Target, riboflavin kinase from Acidilobus: MFQGTLKIIETFPLYCDEKLKVDIKAKVFSGLGEGEFFVNLYAKNIRKALGFSPFPGTLNLKVEEPYVSALATALNRADPIMIDPPLVPGMRLGRVLAYPALLNYTIKVFIVRPEITVYKNDVIELVAEIKLRDLLNLTDGSEVTVTIEVPE

Starting minibinder, 67 residues: MTPLEKLKDDLRRNPRIPEELKRETIEFAERVIAEDGMLLEVRALETPNAAIFAIESPKRNFTVIIQ

This is the structural model for those sequences.
Amino acid sequence: MFQGTLKIIETFPLYCDEKLKVDIKAKVFSGLGEGEFFVNLYAKNIRKALGFSPFPGTLNLKVEEPYVSALATALNRADPIMIDPPLVPGMRLGRVLAYPALLNYTIKVFIVRPEITVYKNDVIELVAEIKLRDLLNLTDGSEVTVTIEVPE
Amino acid sequence: MTPLEKLKDDLRRNPRIPEELKRETIEFAERVIAEDGMLLEVRALETPNAAIFAIESPKRNFTVIIQ
């Protein structure tokens, strides 16, 4: 029996009946703390651009092979939100693109990617207000679905 | 079945959710209908750690989390 709280998170992604939904299957994996470092460094600019204070970490997903090209196509067609880099002396930091998405058909999340990337598109990093692993009881190897809306 | 009817049915079938929180969730959905005109979709997900309801209107999206 739940005895806890009711929390309501409002998100701003617009629903559009004319958009296509692209479902991407992926499996959870663990990084080496890169996501936590990135999110802590960009946290103020994430809040400015996306409207929430992020959980300090990313959910890292390895895209299953049949969906890798679909992810690349979807992100190329999507309209991301730009997150400016913080000013940190001694560091050259770039803009980050944030793409609204759904995790497991339900949870609004953001896919984040550096604006300047030429490498594999088989990794998804998700940012959210809450710790997604705990909310969804995910462990390494758990399969999830990420849904991206793209223009027709 | 309307999205509100789906929400009520999903809540009714979940014995882990306290009755007061079921009522609060329904009242919230009814306020969204009053403010935004209608609900477009309701989706539900349950894990060991939470019951989750996505509630969409023409104007806004909500995620209700019960833990």

The site centres on the target's N-terminal strand, which pairs with binder strand 3 through backbone hydrogen bonds from target Gly4 to Thr11. On one side, binder helix 2 and the loop before it cover target Phe2, Leu6 and Ile8. On the other, binder strands 1 and 2 meet the target around Thr106 and Leu135. All structures and binding changes here come from computational prediction, not measurement. Each design is built from and compared with the reference, the best design so far, initially the starting sequence.

The L21T+E24R+L40R mutant should bind the target more avidly than the starting design, and becomes the reference. In helix 2, Thr21 trades leucine's packing on target Leu6 for a hydrogen bond to the backbone of target Gly4. Arg24 lies against Leu6, which glutamate only grazed. Arg40 in strand 1 hardly reaches the target, so the helix mutations seem the likelier cause.

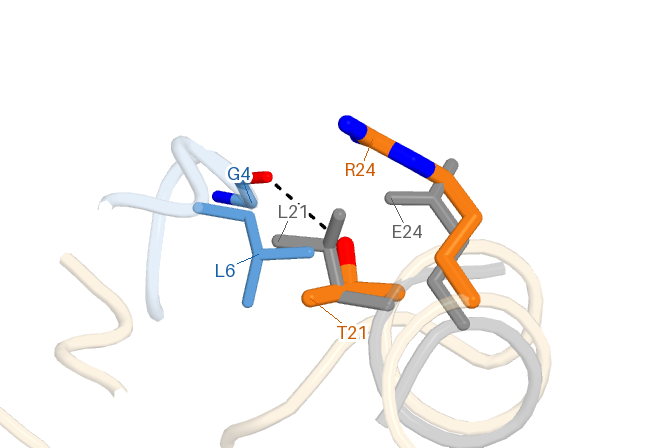
L21T+E24R beside target Gly4 and Leu6, with old side chains gray, new ones orange and target residues blue. Here and below, any dashes link polar atoms that lie close in one sampled model; the discussion ignores those that don't recur across predictions.

R40W+P48A+I52Y is predicted to be strongly favorable, and is carried forward. In strand 2, Tyr52 rests on target Asn104 and Thr106, polar neighbours that may suit it, where isoleucine met Ile107 and Leu135. Loop residue 48 leaves target Asn137, and Trp40 only brushes target Glu18. Binder Arg43 also switches from the target's Tyr105 backbone to a salt bridge with Asp23, suggesting that this whole flank settles differently.

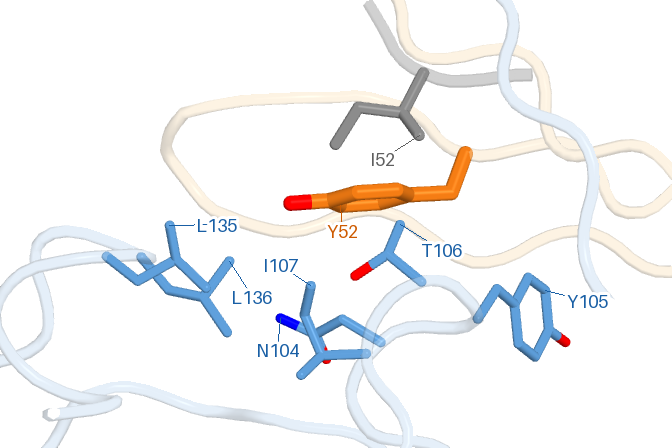
I52Y among target Asn104, Thr106, Ile107 and Leu135.

The R16S+I17D variant is predicted to perform far worse than the reference. In the binder loop, Arg16 and Ile17 both lie against target Phe2, and Arg16 also pairs with its backbone. The variant cannot be placed reliably, but small polar or charged side chains are plausibly poor partners for that ring.

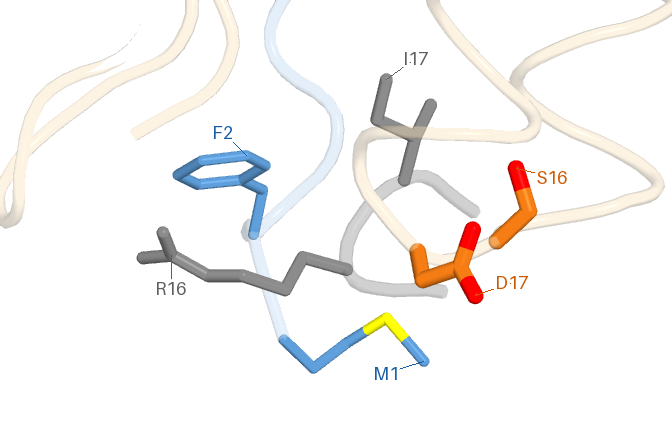
R16S+I17D laid onto the reference pose, near target Met1 and Phe2.

Of the reference and the Y52T+T63M variant, the better predicted binder is the reference, by far. Thr52 touches target Ile107 instead of Asn104 and Thr106. In strand 3, Met63 stays paired with target Ile9 but lacks the hydroxyl that lets threonine bond to the target's Tyr105 backbone. Binder Arg43 loses its salt bridge too, and either mutation could be responsible.

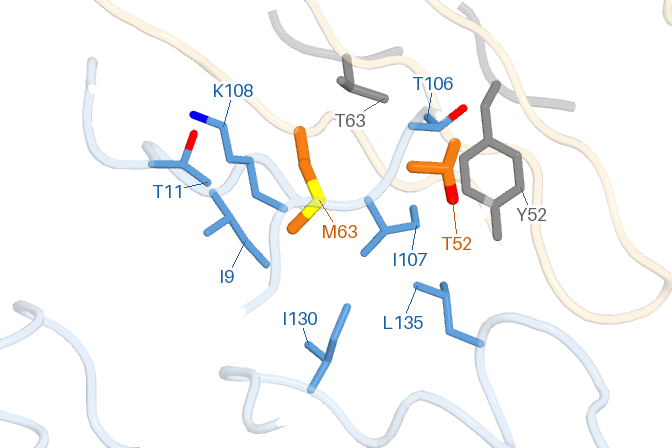
Y52T+T63M with target Ile9, Thr11, Thr106 and Ile107.

T21W+I66F is expected to render the binder less potent. Trp21 spreads over target Phe2, Gly4, Thr5 and Leu6 but gives up the hydrogen bond to Gly4. Phe66 in strand 3 adds target Leu6 to its contact with Phe2. Binder Pro18 and Glu46 both come off Phe2, so the larger rings may be displacing their neighbours.

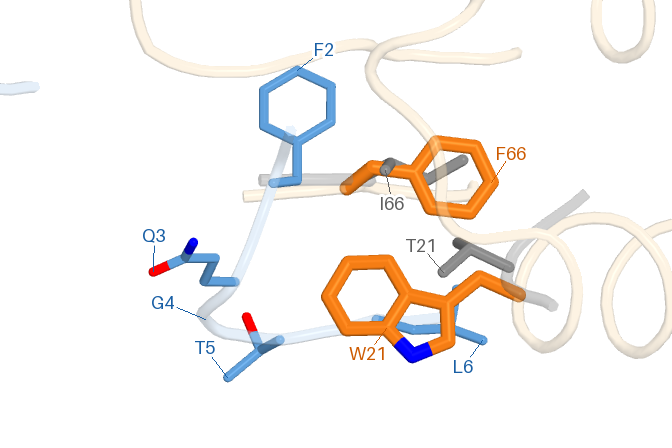
T21W+I66F along target Phe2 to Leu6.

The R24Q+I66H mutant should bind much less avidly than the reference. Gln24 keeps the contact with target Leu6, while His66 moves from target Phe2 to Leu6. Binder Pro18 also leaves Phe2, and binder Thr21 loses its hydrogen bond. A polar ring may fit this hydrophobic cluster less well than isoleucine.

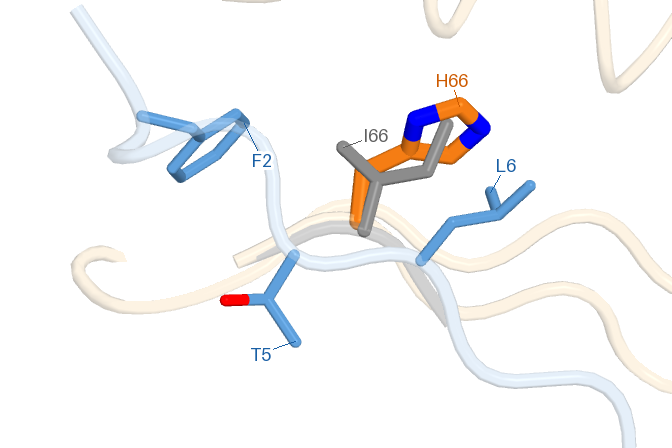
I66H with target Phe2, Thr5 and Leu6.

T21L+R24E+Y52I is computed to be strongly unfavorable. All three restore starting residues. Leu21 cannot offer a side-chain hydrogen bond to target Gly4, Glu24 scarcely reaches target Leu6, and Ile52 returns to target Ile107 and Leu135. The result agrees with the earlier gains without separating their causes.

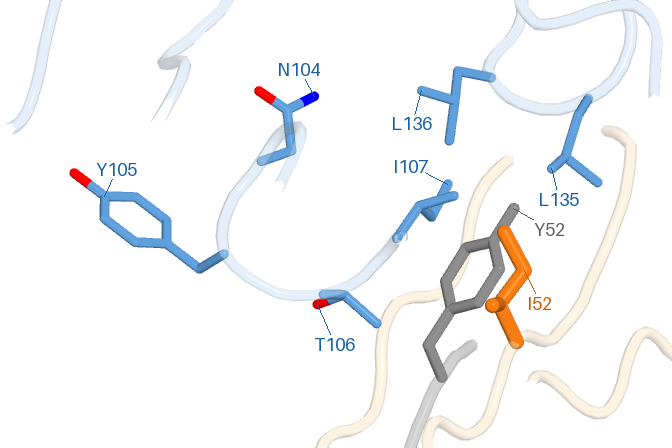
Y52I with target Asn104, Thr106, Ile107 and Leu135.

Against the target, the P15V+A51K+Y52L variant should perform far worse than the reference. Loop position 15 stays at the fringe by target Met1, and Lys51 meets target Phe2 as alanine did, though it brings a charge. Leu52 keeps target Thr106 but exchanges Asn104 for Leu135 and Leu136. Binder Thr47 bonds to the Leu135 backbone again, suggesting a slide toward the starting arrangement.

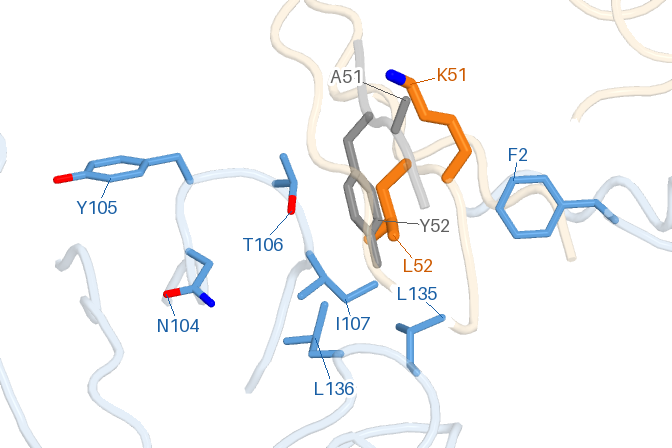
A51K+Y52L with target Phe2, Asn104, Thr106, Leu135 and Leu136.

Between the reference and A50G+Y52F+I66D, the prediction heavily favors the reference. No reliable complex emerges, so the reasons are inferred. Asp66 puts a charge where isoleucine covered target Phe2, Phe52 removes a hydroxyl near target Asn104 and Thr106, and Gly50, at a position with little target contact, may loosen strand 2.

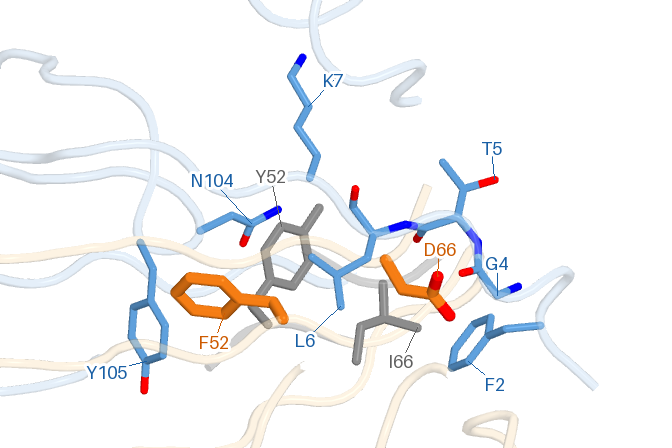
Y52F+I66D laid onto the reference pose, with target Phe2, Leu6, Asn104 and Tyr105.

R16A+I17R lowers the binder's predicted potency. Neither new residue keeps a lasting hold on the target, so their packing on target Phe2 and the backbone hydrogen bond to it disappear. Binder Val64 picks up target Ile8, apparently too little to compensate.

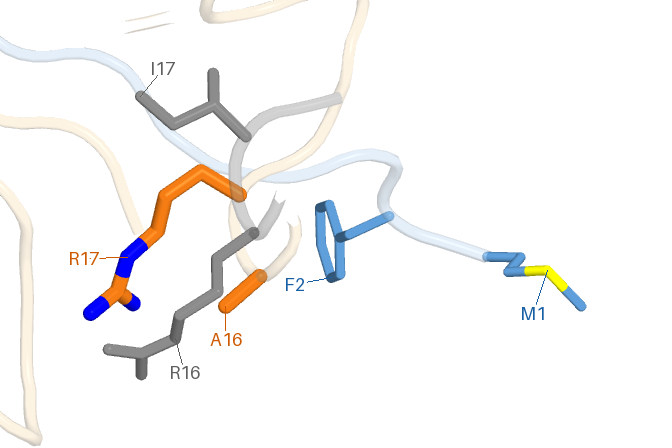
R16A+I17R beside target Met1 and Phe2.

The F28M+R43L+R60L mutant should bind far less avidly than the reference. Its position on the target is uncertain, but Leu43 cannot reproduce arginine's salt bridge with target Asp23 or its hydrogen bond to Tyr105. Met28 removes the helix 2 ring that lay on target Ile8. Arg60 in strand 3 only skimmed target Glu10, so its loss probably matters least.

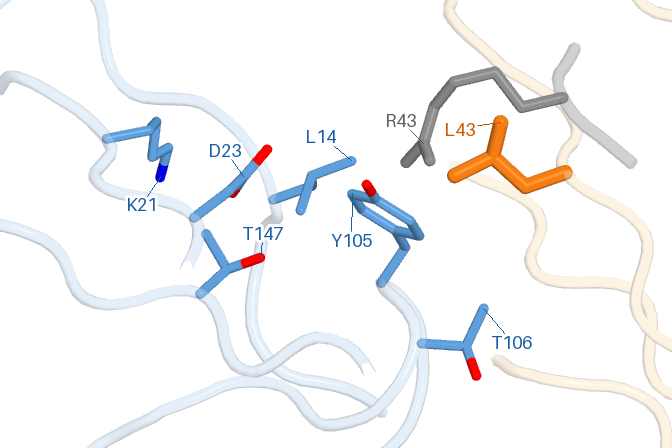
R43L with target Lys21, Asp23 and Tyr105.

L45Q+A48P+Y52I is strongly unfavorable for predicted binding. In strand 1, Gln45 hydrogen bonds to target Thr106 in place of leucine's packing on Asn104, Tyr105 and Thr145. Pro48 returns to target Asn137 and Ile52 to target Ile107 and Leu135, while binder Arg43 parts from target Asp23. Again the flank resembles the starting design.

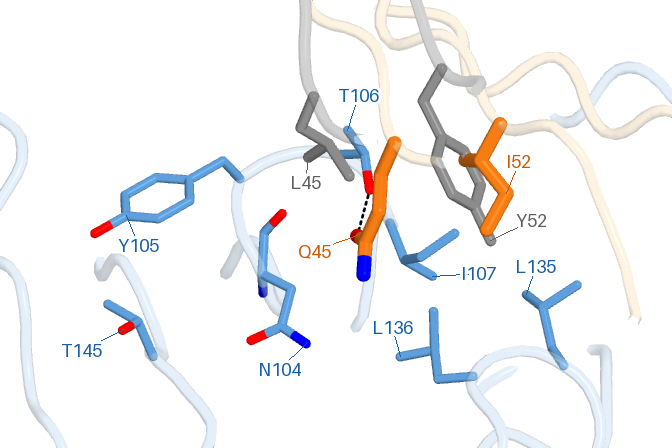
L45Q+Y52I with target Asn104 to Ile107, Leu135 and Thr145.

The W40R+L45F variant is expected to perform better than the reference, and replaces it. Arg40 forms a salt bridge with target Glu18, which tryptophan only brushed. Phe45 keeps target Tyr105 and Thr145, leaves Asn104, and extends across Lys25, Glu143 and Val144. Both the charge pair and the broader ring may contribute. Arg40 made no such bridge when first introduced, so its value probably depends on how strand 1 now sits.

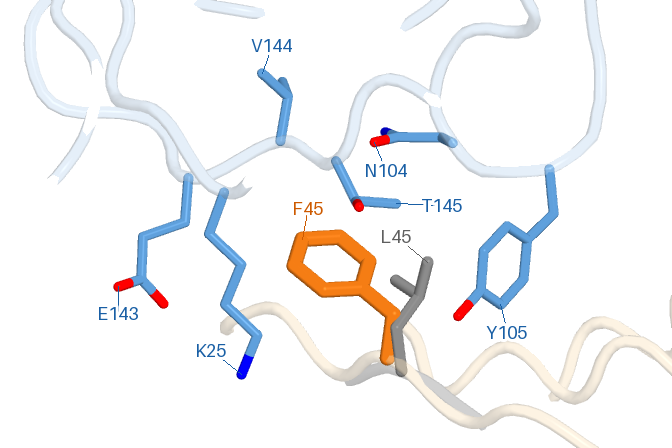
L45F with target Lys25, Tyr105 and Glu143 to Thr145.

Of the new reference and the A44E+F62L+I66V variant, the reference is much the better predicted binder. The variant has no dependable pose. In strand 3, Leu62 shrinks the side chain covering target Ile8 and Glu10, and Val66 shortens the one on target Phe2. Glu44 adds charge where the binder backbone bonds to target Tyr105. Any of these could hurt.

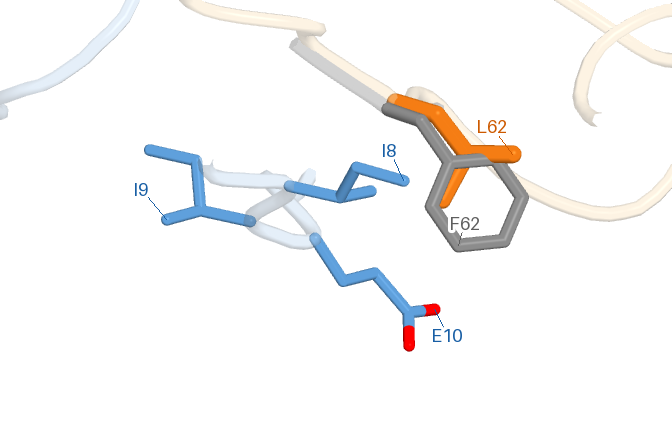
F62L laid onto the reference pose, beside target Ile8, Ile9 and Glu10.

R24N+V64T+I65M should leave the binder far less potent. In the reference, Arg24 and Val64 lie on target Leu6, while Ile65 pairs with target Lys7 and touches Thr106. The new contacts cannot be read with confidence, but Asn24 and Thr64 may cover a leucine poorly, and methionine lacks the beta branching that favors a strand.

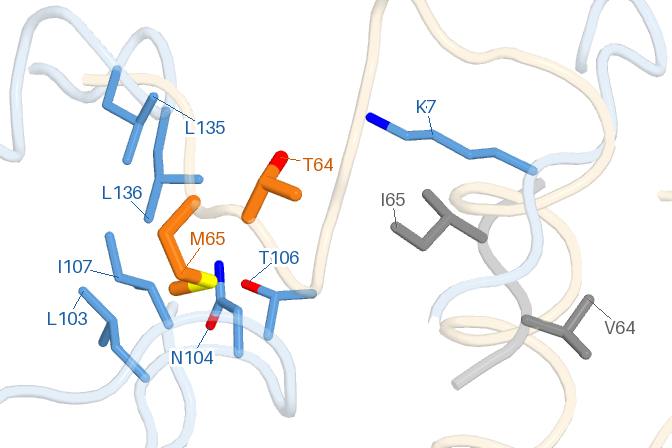
V64T+I65M laid onto the reference pose, near target Lys7 and Thr106.

The I17F+A44L+E46R mutant is predicted to bind much less avidly than the reference. It enlarges binder Ile17 and Glu46, both against target Phe2, reverses the latter's charge, and adds bulk at position 44 by target Tyr105. Crowding is plausible, though there is no trustworthy complex to confirm it.

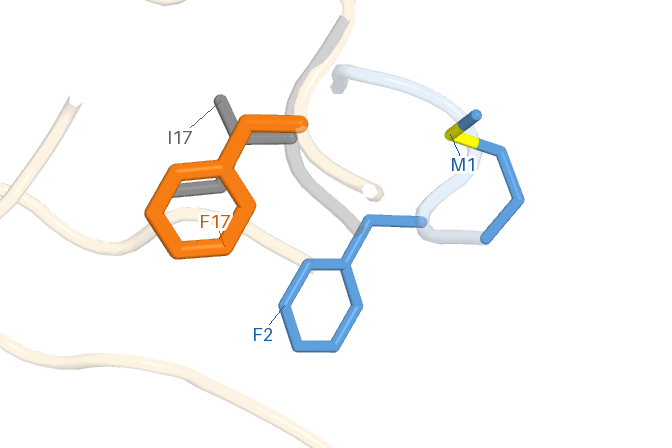
I17F laid onto the reference pose, next to target Met1 and Phe2.

R24E+R43I is modelled as strongly unfavorable. Glu24 nearly loses target Leu6, and Ile43 retains none of arginine's contacts with target Lys21, Asp23 and Tyr105. The effect seems to spread along strand 1, as binder Arg40 loses its salt bridge and Phe45 lifts off target Val144 and Thr145.

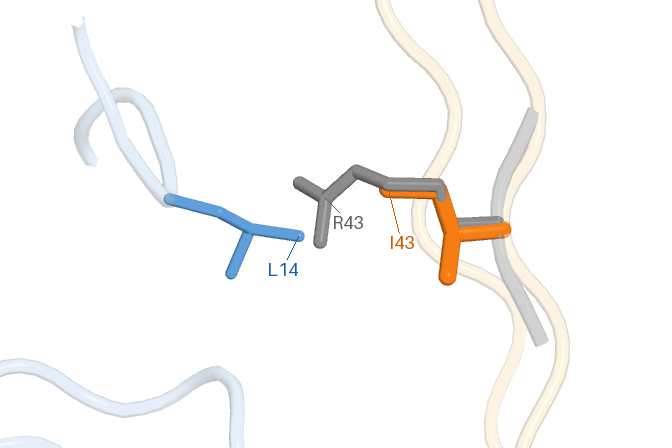
R43I near target Leu14, with the old binder laid onto the new pose.

The F28V+Q67N variant should perform far worse than the reference. Val28 still touches target Ile8, though with a smaller side chain. At the end of strand 3, Asn67 stays paired with target Gly4 and Thr5, loses Gln3, and reaches Asn137 and the Leu135 backbone. These contacts do not readily explain so large a drop.

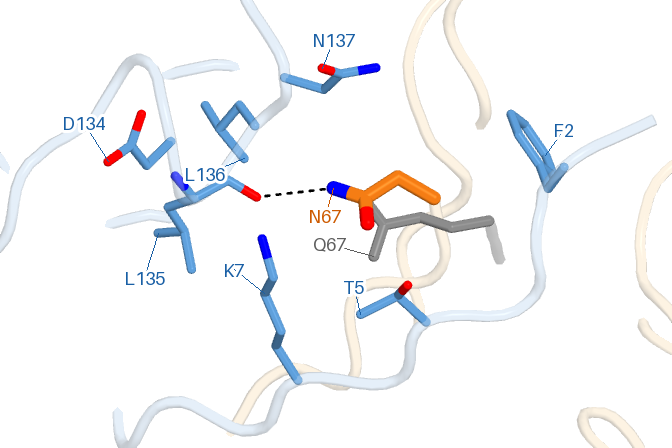
Q67N with target Thr5, Leu135 and Asn137.

The best design overall is the one produced by W40R+L45F. It carries L21T+E24R+L40R+L45F+P48A+I52Y relative to the start and is predicted to bind far better, with a confidently modelled interface.

Final sequence: MTPLEKLKDDLRRNPRIPEETKRRTIEFAERVIAEDGMLREVRAFETANAAYFAIESPKRNFTVIIQ

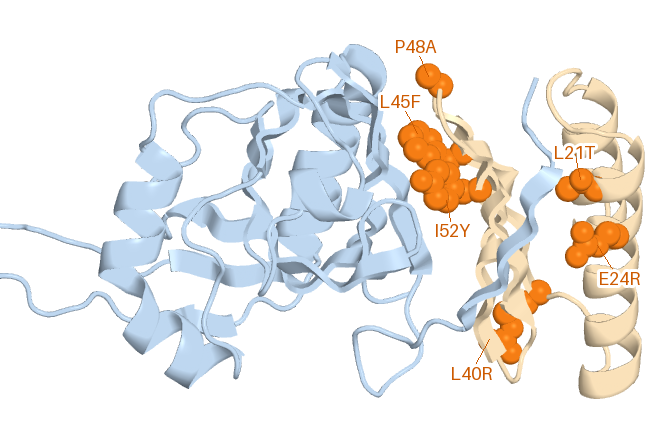
The final complex, with the target pale blue, the binder pale orange and side chains that differ from the start as orange spheres.

The predictions favor a binder that pairs strand 3 with the target's N-terminal strand and covers both sides of it. Because mutations always come in groups, the preference at each position is an inference. On one side, target Phe2, Leu6 and Ile8 call for closely fitted hydrophobic partners: binder Ile17, Phe28, Phe62, Val64 and Ile66. Binder Arg16 and Arg24 add packing from their long side chains, and the small Thr21 bonds to the target backbone.

On the other side, the favored arrangement surrounds target Tyr105 with binder Phe45, Tyr52 and Thr63, while binder Arg43, Arg40 and Glu56 pair with target Asp23, Glu18 and Lys21, respectively. The predictions argue against charged or polar residues at binder positions 17 and 66, extra bulk around target Phe2, and aliphatic replacements for binder Arg43. They also argue for keeping Tyr52: every design that replaces it fares far worse, and isoleucine or leucine there goes with a return toward target Leu135.